# Recognizing an acidic and aromatic surface on a methyltransferase

A surface that mixes carboxylates with aromatic rings makes two demands of a binder. The acids need water or polar partners, while the rings favor close nonpolar cover, and one scaffold must supply both. This is the problem posed by a site on a SAM-dependent methyltransferase from Pseudonocardiales.

Target sequence: MDTSLPREHFDDLWAAEADPWGLESSFYEDRKRSLVLAALPDAQYRRAAEPGCAGGALSVQLAPRCAELVCTDVSATAVGRARSRLAGFDHVRVEQTPAFPAGRFDLVVVSELAYYFGAADRDAFWTGVVDALEPGGTLLAVHWIRPAPEYPVDGNRVHDELADRPGLGRVAEHREADFRLDVYGRTPPAPRSVAQRVGLR

Starting minibinder, 78 residues: SRKRALIKAMRKAAEEAERRGLSEEEFEEFLREAFERFLDDLRASGDGGGDDDEEDEDLEQMFKFLLPLLHQAYILAQ

Predicted starting complex, target first:
Amino acid sequence: MDTSLPREHFDDLWAAEADPWGLESSFYEDRKRSLVLAALPDAQYRRAAEPGCAGGALSVQLAPRCAELVCTDVSATAVGRARSRLAGFDHVRVEQTPAFPAGRFDLVVVSELAYYFGAADRDAFWTGVVDALEPGGTLLAVHWIRPAPEYPVDGNRVHDELADRPGLGRVAEHREADFRLDVYGRTPPAPRSVAQRVGLR
Amino acid sequence: SRKRALIKAMRKAAEEAERRGLSEEEFEEFLREAFERFLDDLRASGDGGGDDDEEDEDLEQMFKFLLPLLHQAYILAQ
Repeated sequence: MDTSLPREHFDDLWAAEADPWGLESSFYEDRKRSLVLAALPDAQYRRAAEPGCAGGALSVQLAPRCAELVCTDVSATAVGRARSRLAGFDHVRVEQTPAFPAGRFDLVVVSELAYYFGAADRDAFWTGVVDALEPGGTLLAVHWIRPAPEYPVDGNRVHDELADRPGLGRVAEHREADFRLDVYGRTPPAPRSVAQRVGLR
Repeated sequence: SRKRALIKAMRKAAEEAERRGLSEEEFEEFLREAFERFLDDLRASGDGGGDDDEEDEDLEQMFKFLLPLLHQAYILAQ
């Protein structure tokens, strides 16, 4: 049986540690967040979602790139820290919920989240993401890929499964030894490259 | 809570592993030994409560949740 990790683990972690991963300002994490921002194919988005936002370290960098940003996390403690970090942005909302945020989005960013879900919950999650994306909307997924047999799946499997999902067409693919970062467009319409979007070809 | 105490104990163990310069393979075993010591200390203090097997299962699941996170952090600190 393939079940999701218990929600309570996340809040216990956040309650015990101010920076549970110990890495919010490391070169590795700073660089990875910069790659996320650079990989986004539009300069600005109308309405973005970041499920599993944790303490908001990526959220704070996404906020200038969108007119609205909705961040969610299951941990009340993580949400409190994200709200504090994001307090200077009037267009950002942080909600404590396991549910994907309501409405339609032209950007969804999924960072270091999907490998916590069991197979049924993971399928439901991606279905909800695809359904919430506007036609031509952007999905960016980024996950650590080193083996983690204690978790329902590893990041490589997450990204392999995503590559096979209907309703998404690949825009960009970036793989390193330790993480993968993929960018998709919600189809239809067929995805356009950045060069196509800006009229270079 | 006991889970929060475990989290802190495991982070301290990871910091000690870093000070010792343990390999990735040594790191996992070091953390497993630290987890067993945590359980032993908890039982010796009389904090077990009425259903020790269920509490041990809960703590084991928490340890399994933590181990990949601590391992990732250890790799990145090298």

Nothing here has been assayed: all structures and effects on binding are computed predictions.

The binder's first helix lies against target residues Asp12 to Glu17, and its second forms salt bridges with target Arg146 and Glu150. Its third runs along the target's rings, from His9 and Phe10 past Tyr151 and Trp21 to Trp144 and Tyr28. Each mutant is made from, and compared with, the best design so far, called the incumbent.

## The nonpolar face of helix 3

The predicted binding outcome for R32K with L76H is a large loss against the starting design. Binder Arg32 originally pairs with target Glu150, and Leu76 rests against target Tyr28 and Trp144. Lysine keeps the charge, whereas histidine brings polarity to an aromatic patch. Either could be responsible, and the mutant cannot be placed reliably on the target.

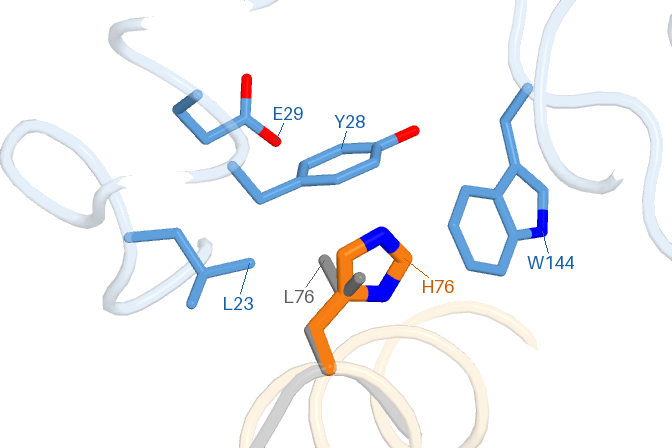
L76H, overlaid on the earlier design's pose, with the old side chain gray, the new one orange, and target residues including Tyr28 and Trp144 blue. Throughout, dashed lines are the polar contacts of just the one model drawn; some don't hold up in repeat predictions, and the text doesn't count them.

K3E with L76V probably leaves the binder holding far less tightly, according to the model. Glutamate puts a negative charge where binder Lys3 meets target Asp12, and valine shortens the reach toward target Tyr28 and Trp144. Repulsion and lost packing are both plausible, but there is no dependable structure to check.

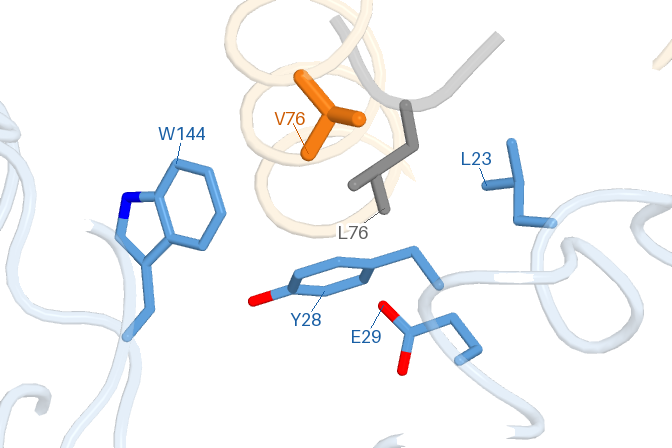
L76V beside target Leu23, Tyr28, Glu29 and Trp144.

In silico, the affinity of the R4K and F65W mutant declines steeply. In the incumbent, Arg4 forms a salt bridge with target Asp12, while Phe65 sits among target Leu5, His9, Phe10 and Leu13. The mutant's position is unresolved. Tryptophan may be too large for this pocket, although the lysine could contribute too.

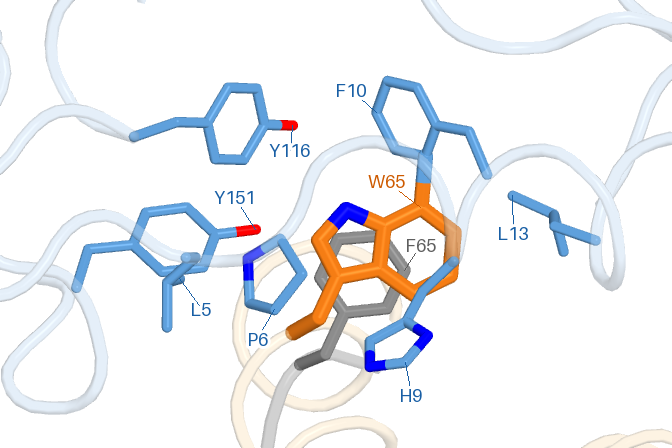
F65W among target Leu5, His9, Phe10, Leu13 and Tyr151.

By calculation, L66K with A73T appears to compromise binding severely, and no convincing complex emerges. Binder Leu66 only grazes target Leu13, as Ala73 does target Trp21, so the contacts explain little. A charge beside the nonpolar face, or a β-branched threonine within the helix, might be costly.

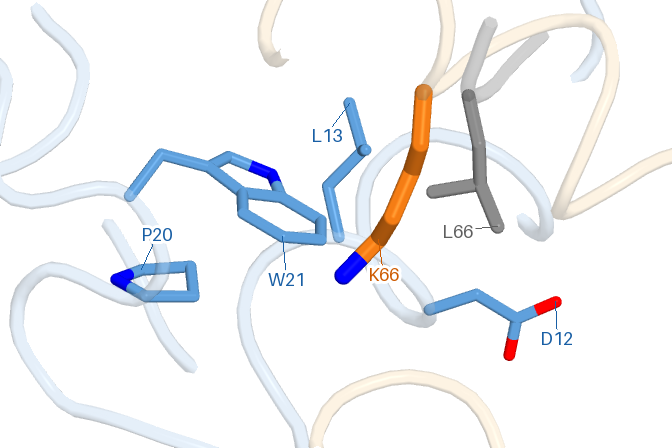
L66K near target Asp12, Leu13, Pro20 and Trp21.

With K3N and F65N, predicted binding deteriorates sharply, and the starting design remains the incumbent. One asparagine removes a positive charge beside target Asp12, and the other removes the ring that packs against target Phe10 and its neighbors. A small amide is presumably a poor filler for that pocket, though the bound arrangement is uncertain and the two effects cannot be separated.

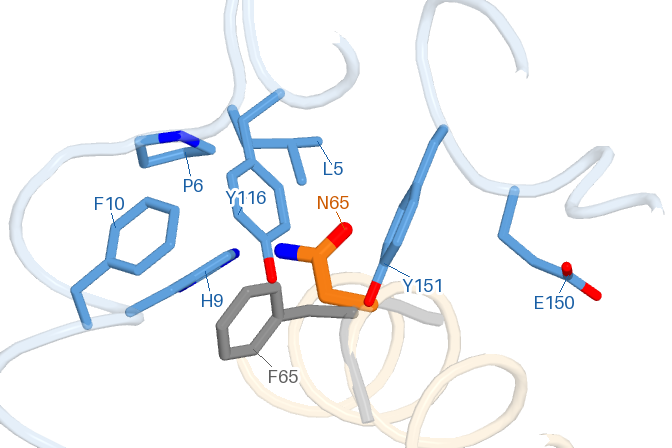
F65N, overlaid on the earlier design's pose, with target His9, Phe10, Tyr116 and Tyr151.

## Around target Glu29 and Glu150

For L69I with Q72R, the model expects binding to rise. Binder Ile69 lies against target Trp21, as the leucine does. Arg72 keeps the glutamine's contact with target Trp144 and adds a salt bridge to target Glu29, despite the target's Lys32 nearby. Arginine plausibly suits a ring and an acid side by side, being long enough to cover one and pair with the other. Elsewhere, binder Arg11 gains a hydrogen bond to the target's Pro20 backbone, and Phe65 trades target Leu5 for Trp21. Both mutations are carried forward and share the credit.

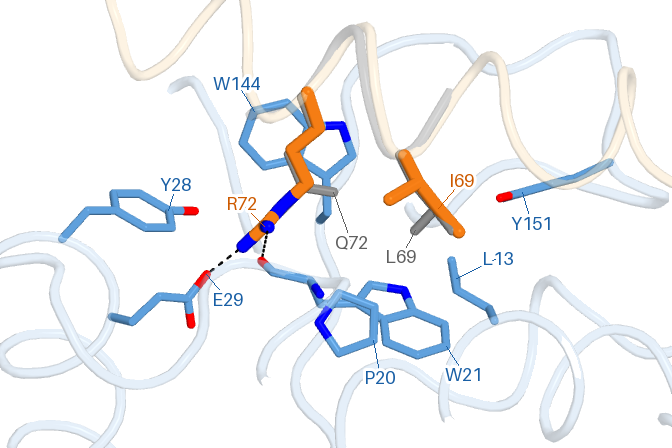
Q72R and L69I with target Trp21, Glu29 and Trp144.

Against this new incumbent, the computed outcome for K3E with R72M is a large loss. Binder Glu3 turns a salt bridge with target Asp12 into a meeting of like charges. Met72 touches target Leu23 and Trp144 but cannot pair with Glu29. Losing two charge pairs on an acidic surface is a likely explanation.

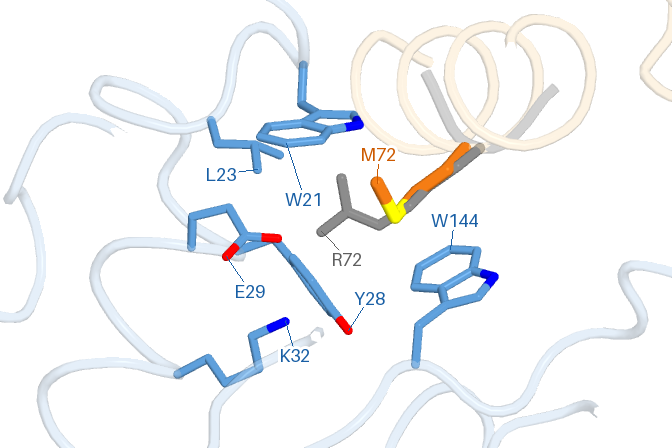
R72M beside target Leu23, Glu29, Lys32 and Trp144.

P68L probably leaves the binder much less tightly bound, the model suggests. Binder Pro68 nestles against target Ala148, Glu150 and Tyr151, and the leucine mutant has no trustworthy placement. Although leucine is usually kinder to a helix, this loop seems to need proline's compact ring or the local helix shape it imposes.

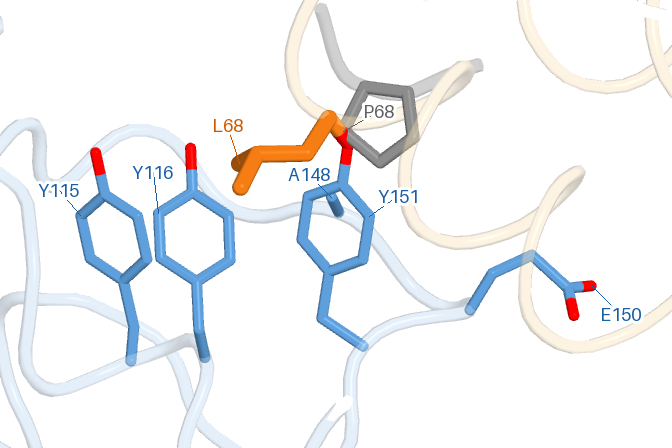
P68L with target Tyr116, Ala148, Glu150 and Tyr151.

In silico, K64R lowers affinity relative to the incumbent. Either side chain leans on target Glu150, so the local contact does not explain the decline. Elsewhere, binder Met62 loses a backbone hydrogen bond with target His9, Phe65 shifts from target Trp21 to Leu5, and Leu66 leaves target Leu13. Helix 3 may be seated less well.

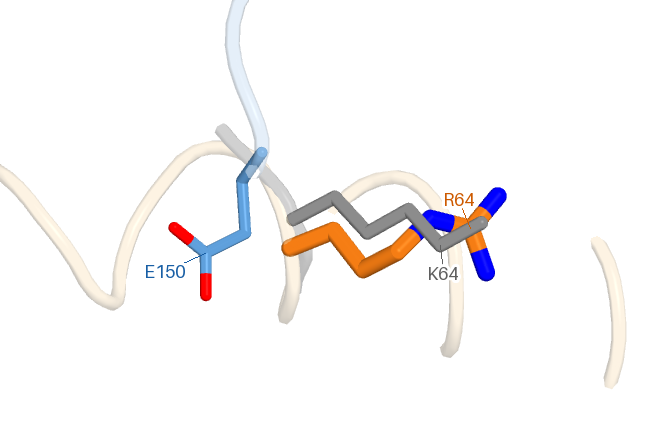
K64R beside target Glu150.

## The target's N-terminal helix and neighboring loops

By calculation, K3R with I75V appears to weaken binding. Binder Arg3 pairs with target Glu8 as well as Asp12, but Val75 only brushes target Trp144, where isoleucine packs against it. Hydrogen bonds to target Pro20 and His9 also disappear. The extra charge pairing seemingly fails to offset these losses.

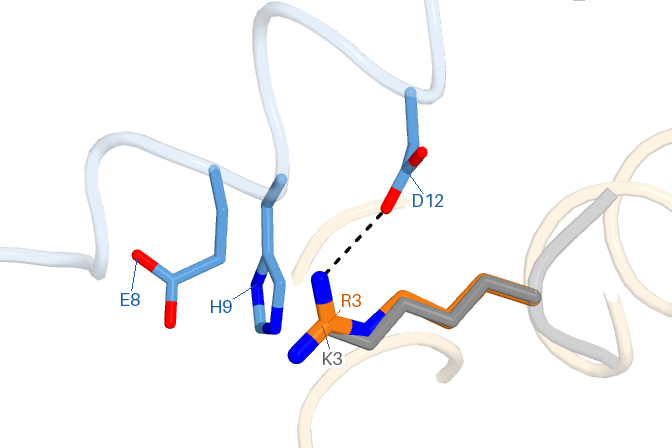
K3R with target Glu8, His9 and Asp12.

With I7L and F65Y, predicted binding deteriorates greatly. Binder Leu7 keeps target Leu13 and reaches Trp21, but gives up Asp12, Ala16 and Glu17. Binder Tyr65 hydrogen-bonds to the target backbone at Leu5, Pro6 and Arg7, while losing the phenylalanine's contacts with Leu13 and Trp21. The hydroxyl may draw the ring out of its nonpolar seat, although the change at position 7 could matter as much.

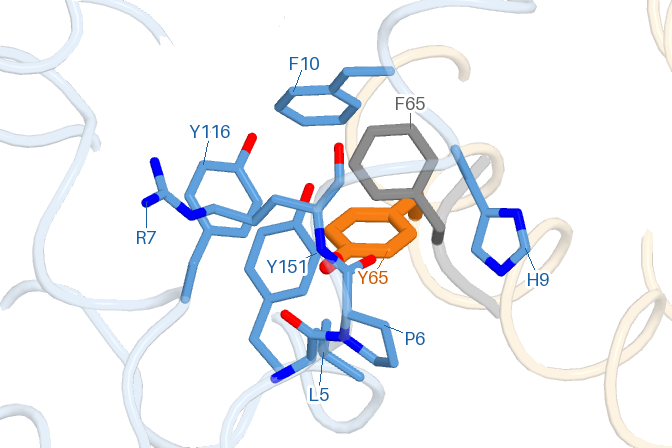
F65Y among target Leu5, Pro6, Arg7, His9 and Phe10.

For Q61S with A73Q, the model expects binding to strengthen. Binder Gln61 hardly meets target His9, whereas the shorter serine hydrogen-bonds to it. Binder Ala73 has no steady partner, whereas glutamine reaches the target backbone at Pro20 and Trp21 and hydrogen-bonds there. Each polar side chain appears to have a length suited to its gap. Binder Lys3 also gains a hydrogen bond to target His9, and both mutations enter the incumbent.

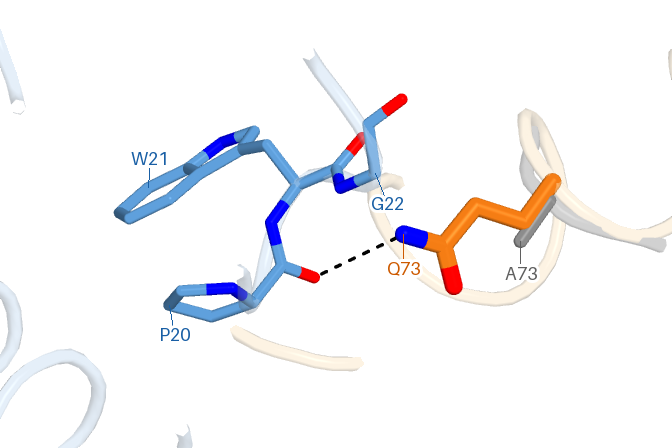
A73Q beside target Pro20, Trp21 and Gly22.

The predicted outcome for K64R on this background is a wash, and lysine stays. Arginine again rests on target Glu150, but this time the other helix 3 contacts survive. That may be why it is tolerated here, though it offers no computed advantage in either setting.

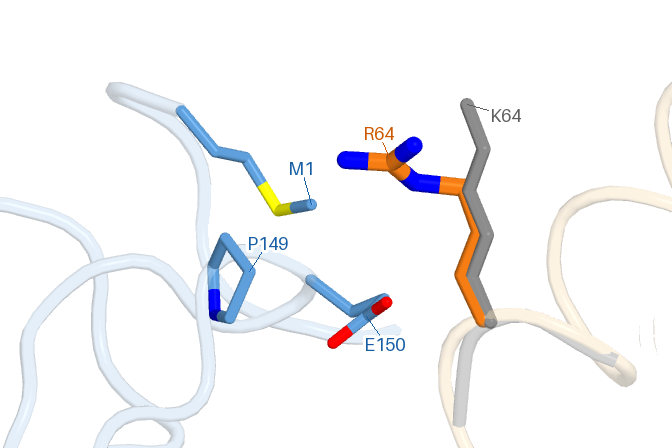
K64R with target Met1, Pro149 and Glu150.

## From target His9 to Trp21

M62F with Q73A probably loosens binding, by the model's estimate. Binder Phe62 keeps the methionine's contacts with target His9 and adds Asp12, while Ala73 forfeits the hydrogen bonds to target Pro20 and Trp21. Binder Phe65 also loses touch with that tryptophan. The missing hydrogen bonds are a reasonable suspect, but this pair alone cannot settle the matter.

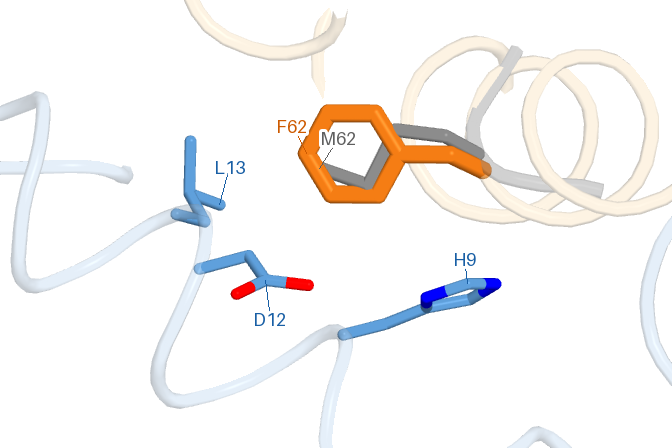
M62F beside target His9, Asp12 and Leu13.

In silico, the affinity of the I7Y and I75F mutant declines. Both rings keep the partners of the isoleucines they replace: target Leu13, Ala16 and Glu17 for Tyr7, and target Trp144 and Arg146 for Phe75. Binder Arg11, however, loses its salt bridge to target Glu17 and its hydrogen bond to Pro20. The bulky tyrosine, one helical turn away, may displace it.

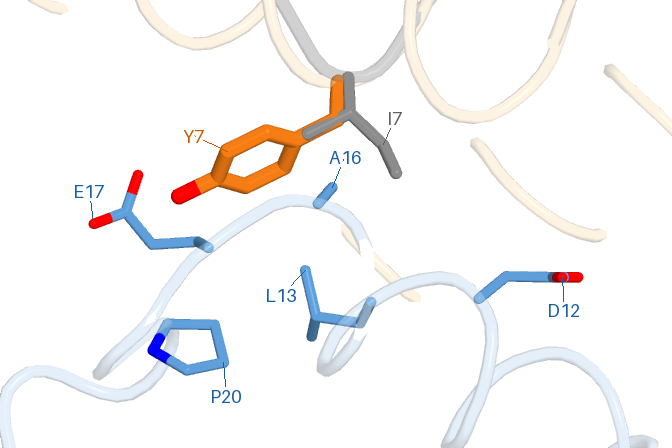
I7Y with target Leu13, Ala16, Glu17 and Pro20.

By calculation, M62F alone appears to boost binding, and it joins the incumbent. Binder Phe62 retains the backbone hydrogen bond with target His9 and spreads across His9, Asp12 and Leu13, where methionine covers only His9. This broader cover seems to outweigh some packing lost by helix 1. The mutant differs from the earlier M62F and Q73A pair only at position 73, which ties that predicted loss to removal of the glutamine.

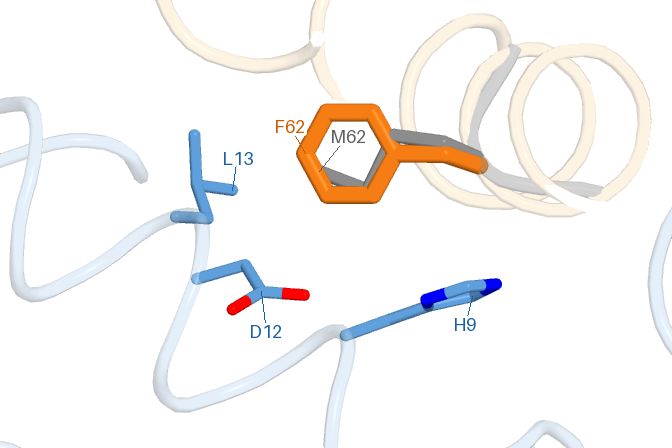
M62F against target His9, Asp12 and Leu13.

With F62L and Q73L, predicted binding deteriorates. Binder Leu62 holds target His9 but no longer reaches Asp12 or Leu13. Binder Leu73 touches target Trp21, yet its side chain cannot hydrogen-bond to the backbone there. Hydrophobicity alone seems an inadequate substitute for the combination of a broad ring and an amide.

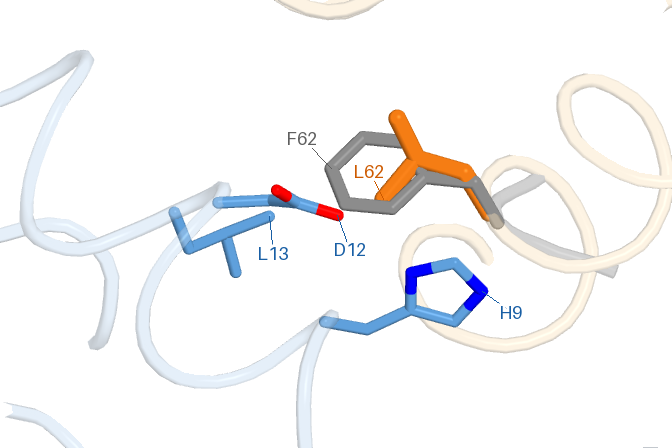
F62L beside target His9, Asp12 and Leu13.

For I7V with E24R, the model expects binding to fall. Binder Val7 keeps the isoleucine's contacts with target Leu13 and Glu17 and adds Ala16. Binder Arg24 replaces a salt bridge to target Arg146 with a like charge, and Ile75 loses contact with that same arginine. Repulsion is the more evident explanation, though it is not isolated.

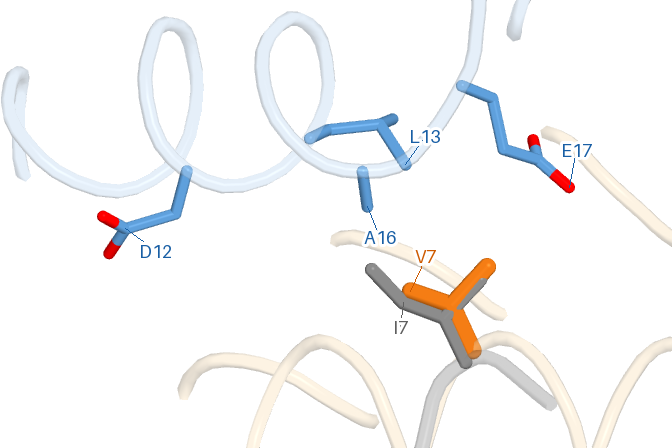
I7V with target Asp12, Leu13, Ala16 and Glu17.

## The interface as a whole

The best design carries Q61S, M62F, L69I, Q72R and A73Q. It is predicted to bind far better than the starting design, with a confidently modelled interface.

Final sequence: SRKRALIKAMRKAAEEAERRGLSEEEFEEFLREAFERFLDDLRASGDGGGDDDEEDEDLESFFKFLLPILHRQYILAQ

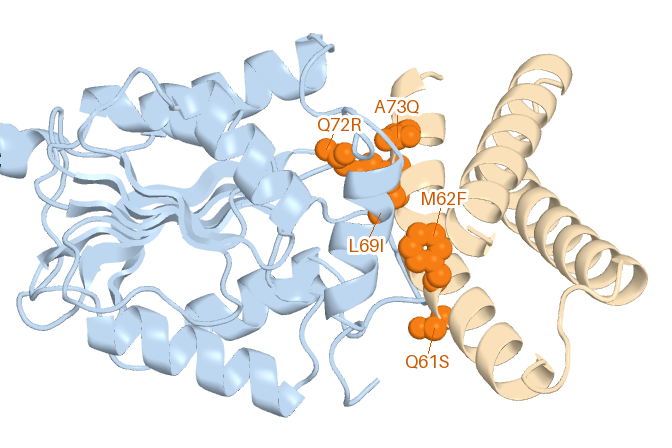
The final complex, with the target pale blue, the binder pale orange, and side chains that differ from the start as orange spheres.

The predictions favor a closely fitted nonpolar face on binder helix 3. Phenylalanines at 62 and 65 cover the target's His9 and Leu13 region, and a compact proline at 68 meets the loop around target Tyr151. Aliphatic side chains complete the face: Ile69 on target Trp21, and Ile75 and Leu76 on target Trp144.

Around that face, they favor polar groups matched to particular partners. Binder Gln73, bonded to the target's Pro20 and Trp21 backbone, has the most direct support, while Ser61 at target His9 and Arg72 at target Glu29 are supported only through paired mutations. The best design also keeps positive charges at binder positions 3, 11 and 32, facing target Asp12, Glu17 and Glu150, an acid at 24 facing target Arg146, and isoleucine at 7 against target Leu13.

The predictions argue against leucine at 68 and against losing the amide at 73. With the caution due to paired mutations, they also discourage reversing the charge at 3 or 24, enlarging position 65 or making it polar, and shortening 75 or 76. On this surface, an added hydrogen bond or salt bridge is expected to help most when the nonpolar face stays seated.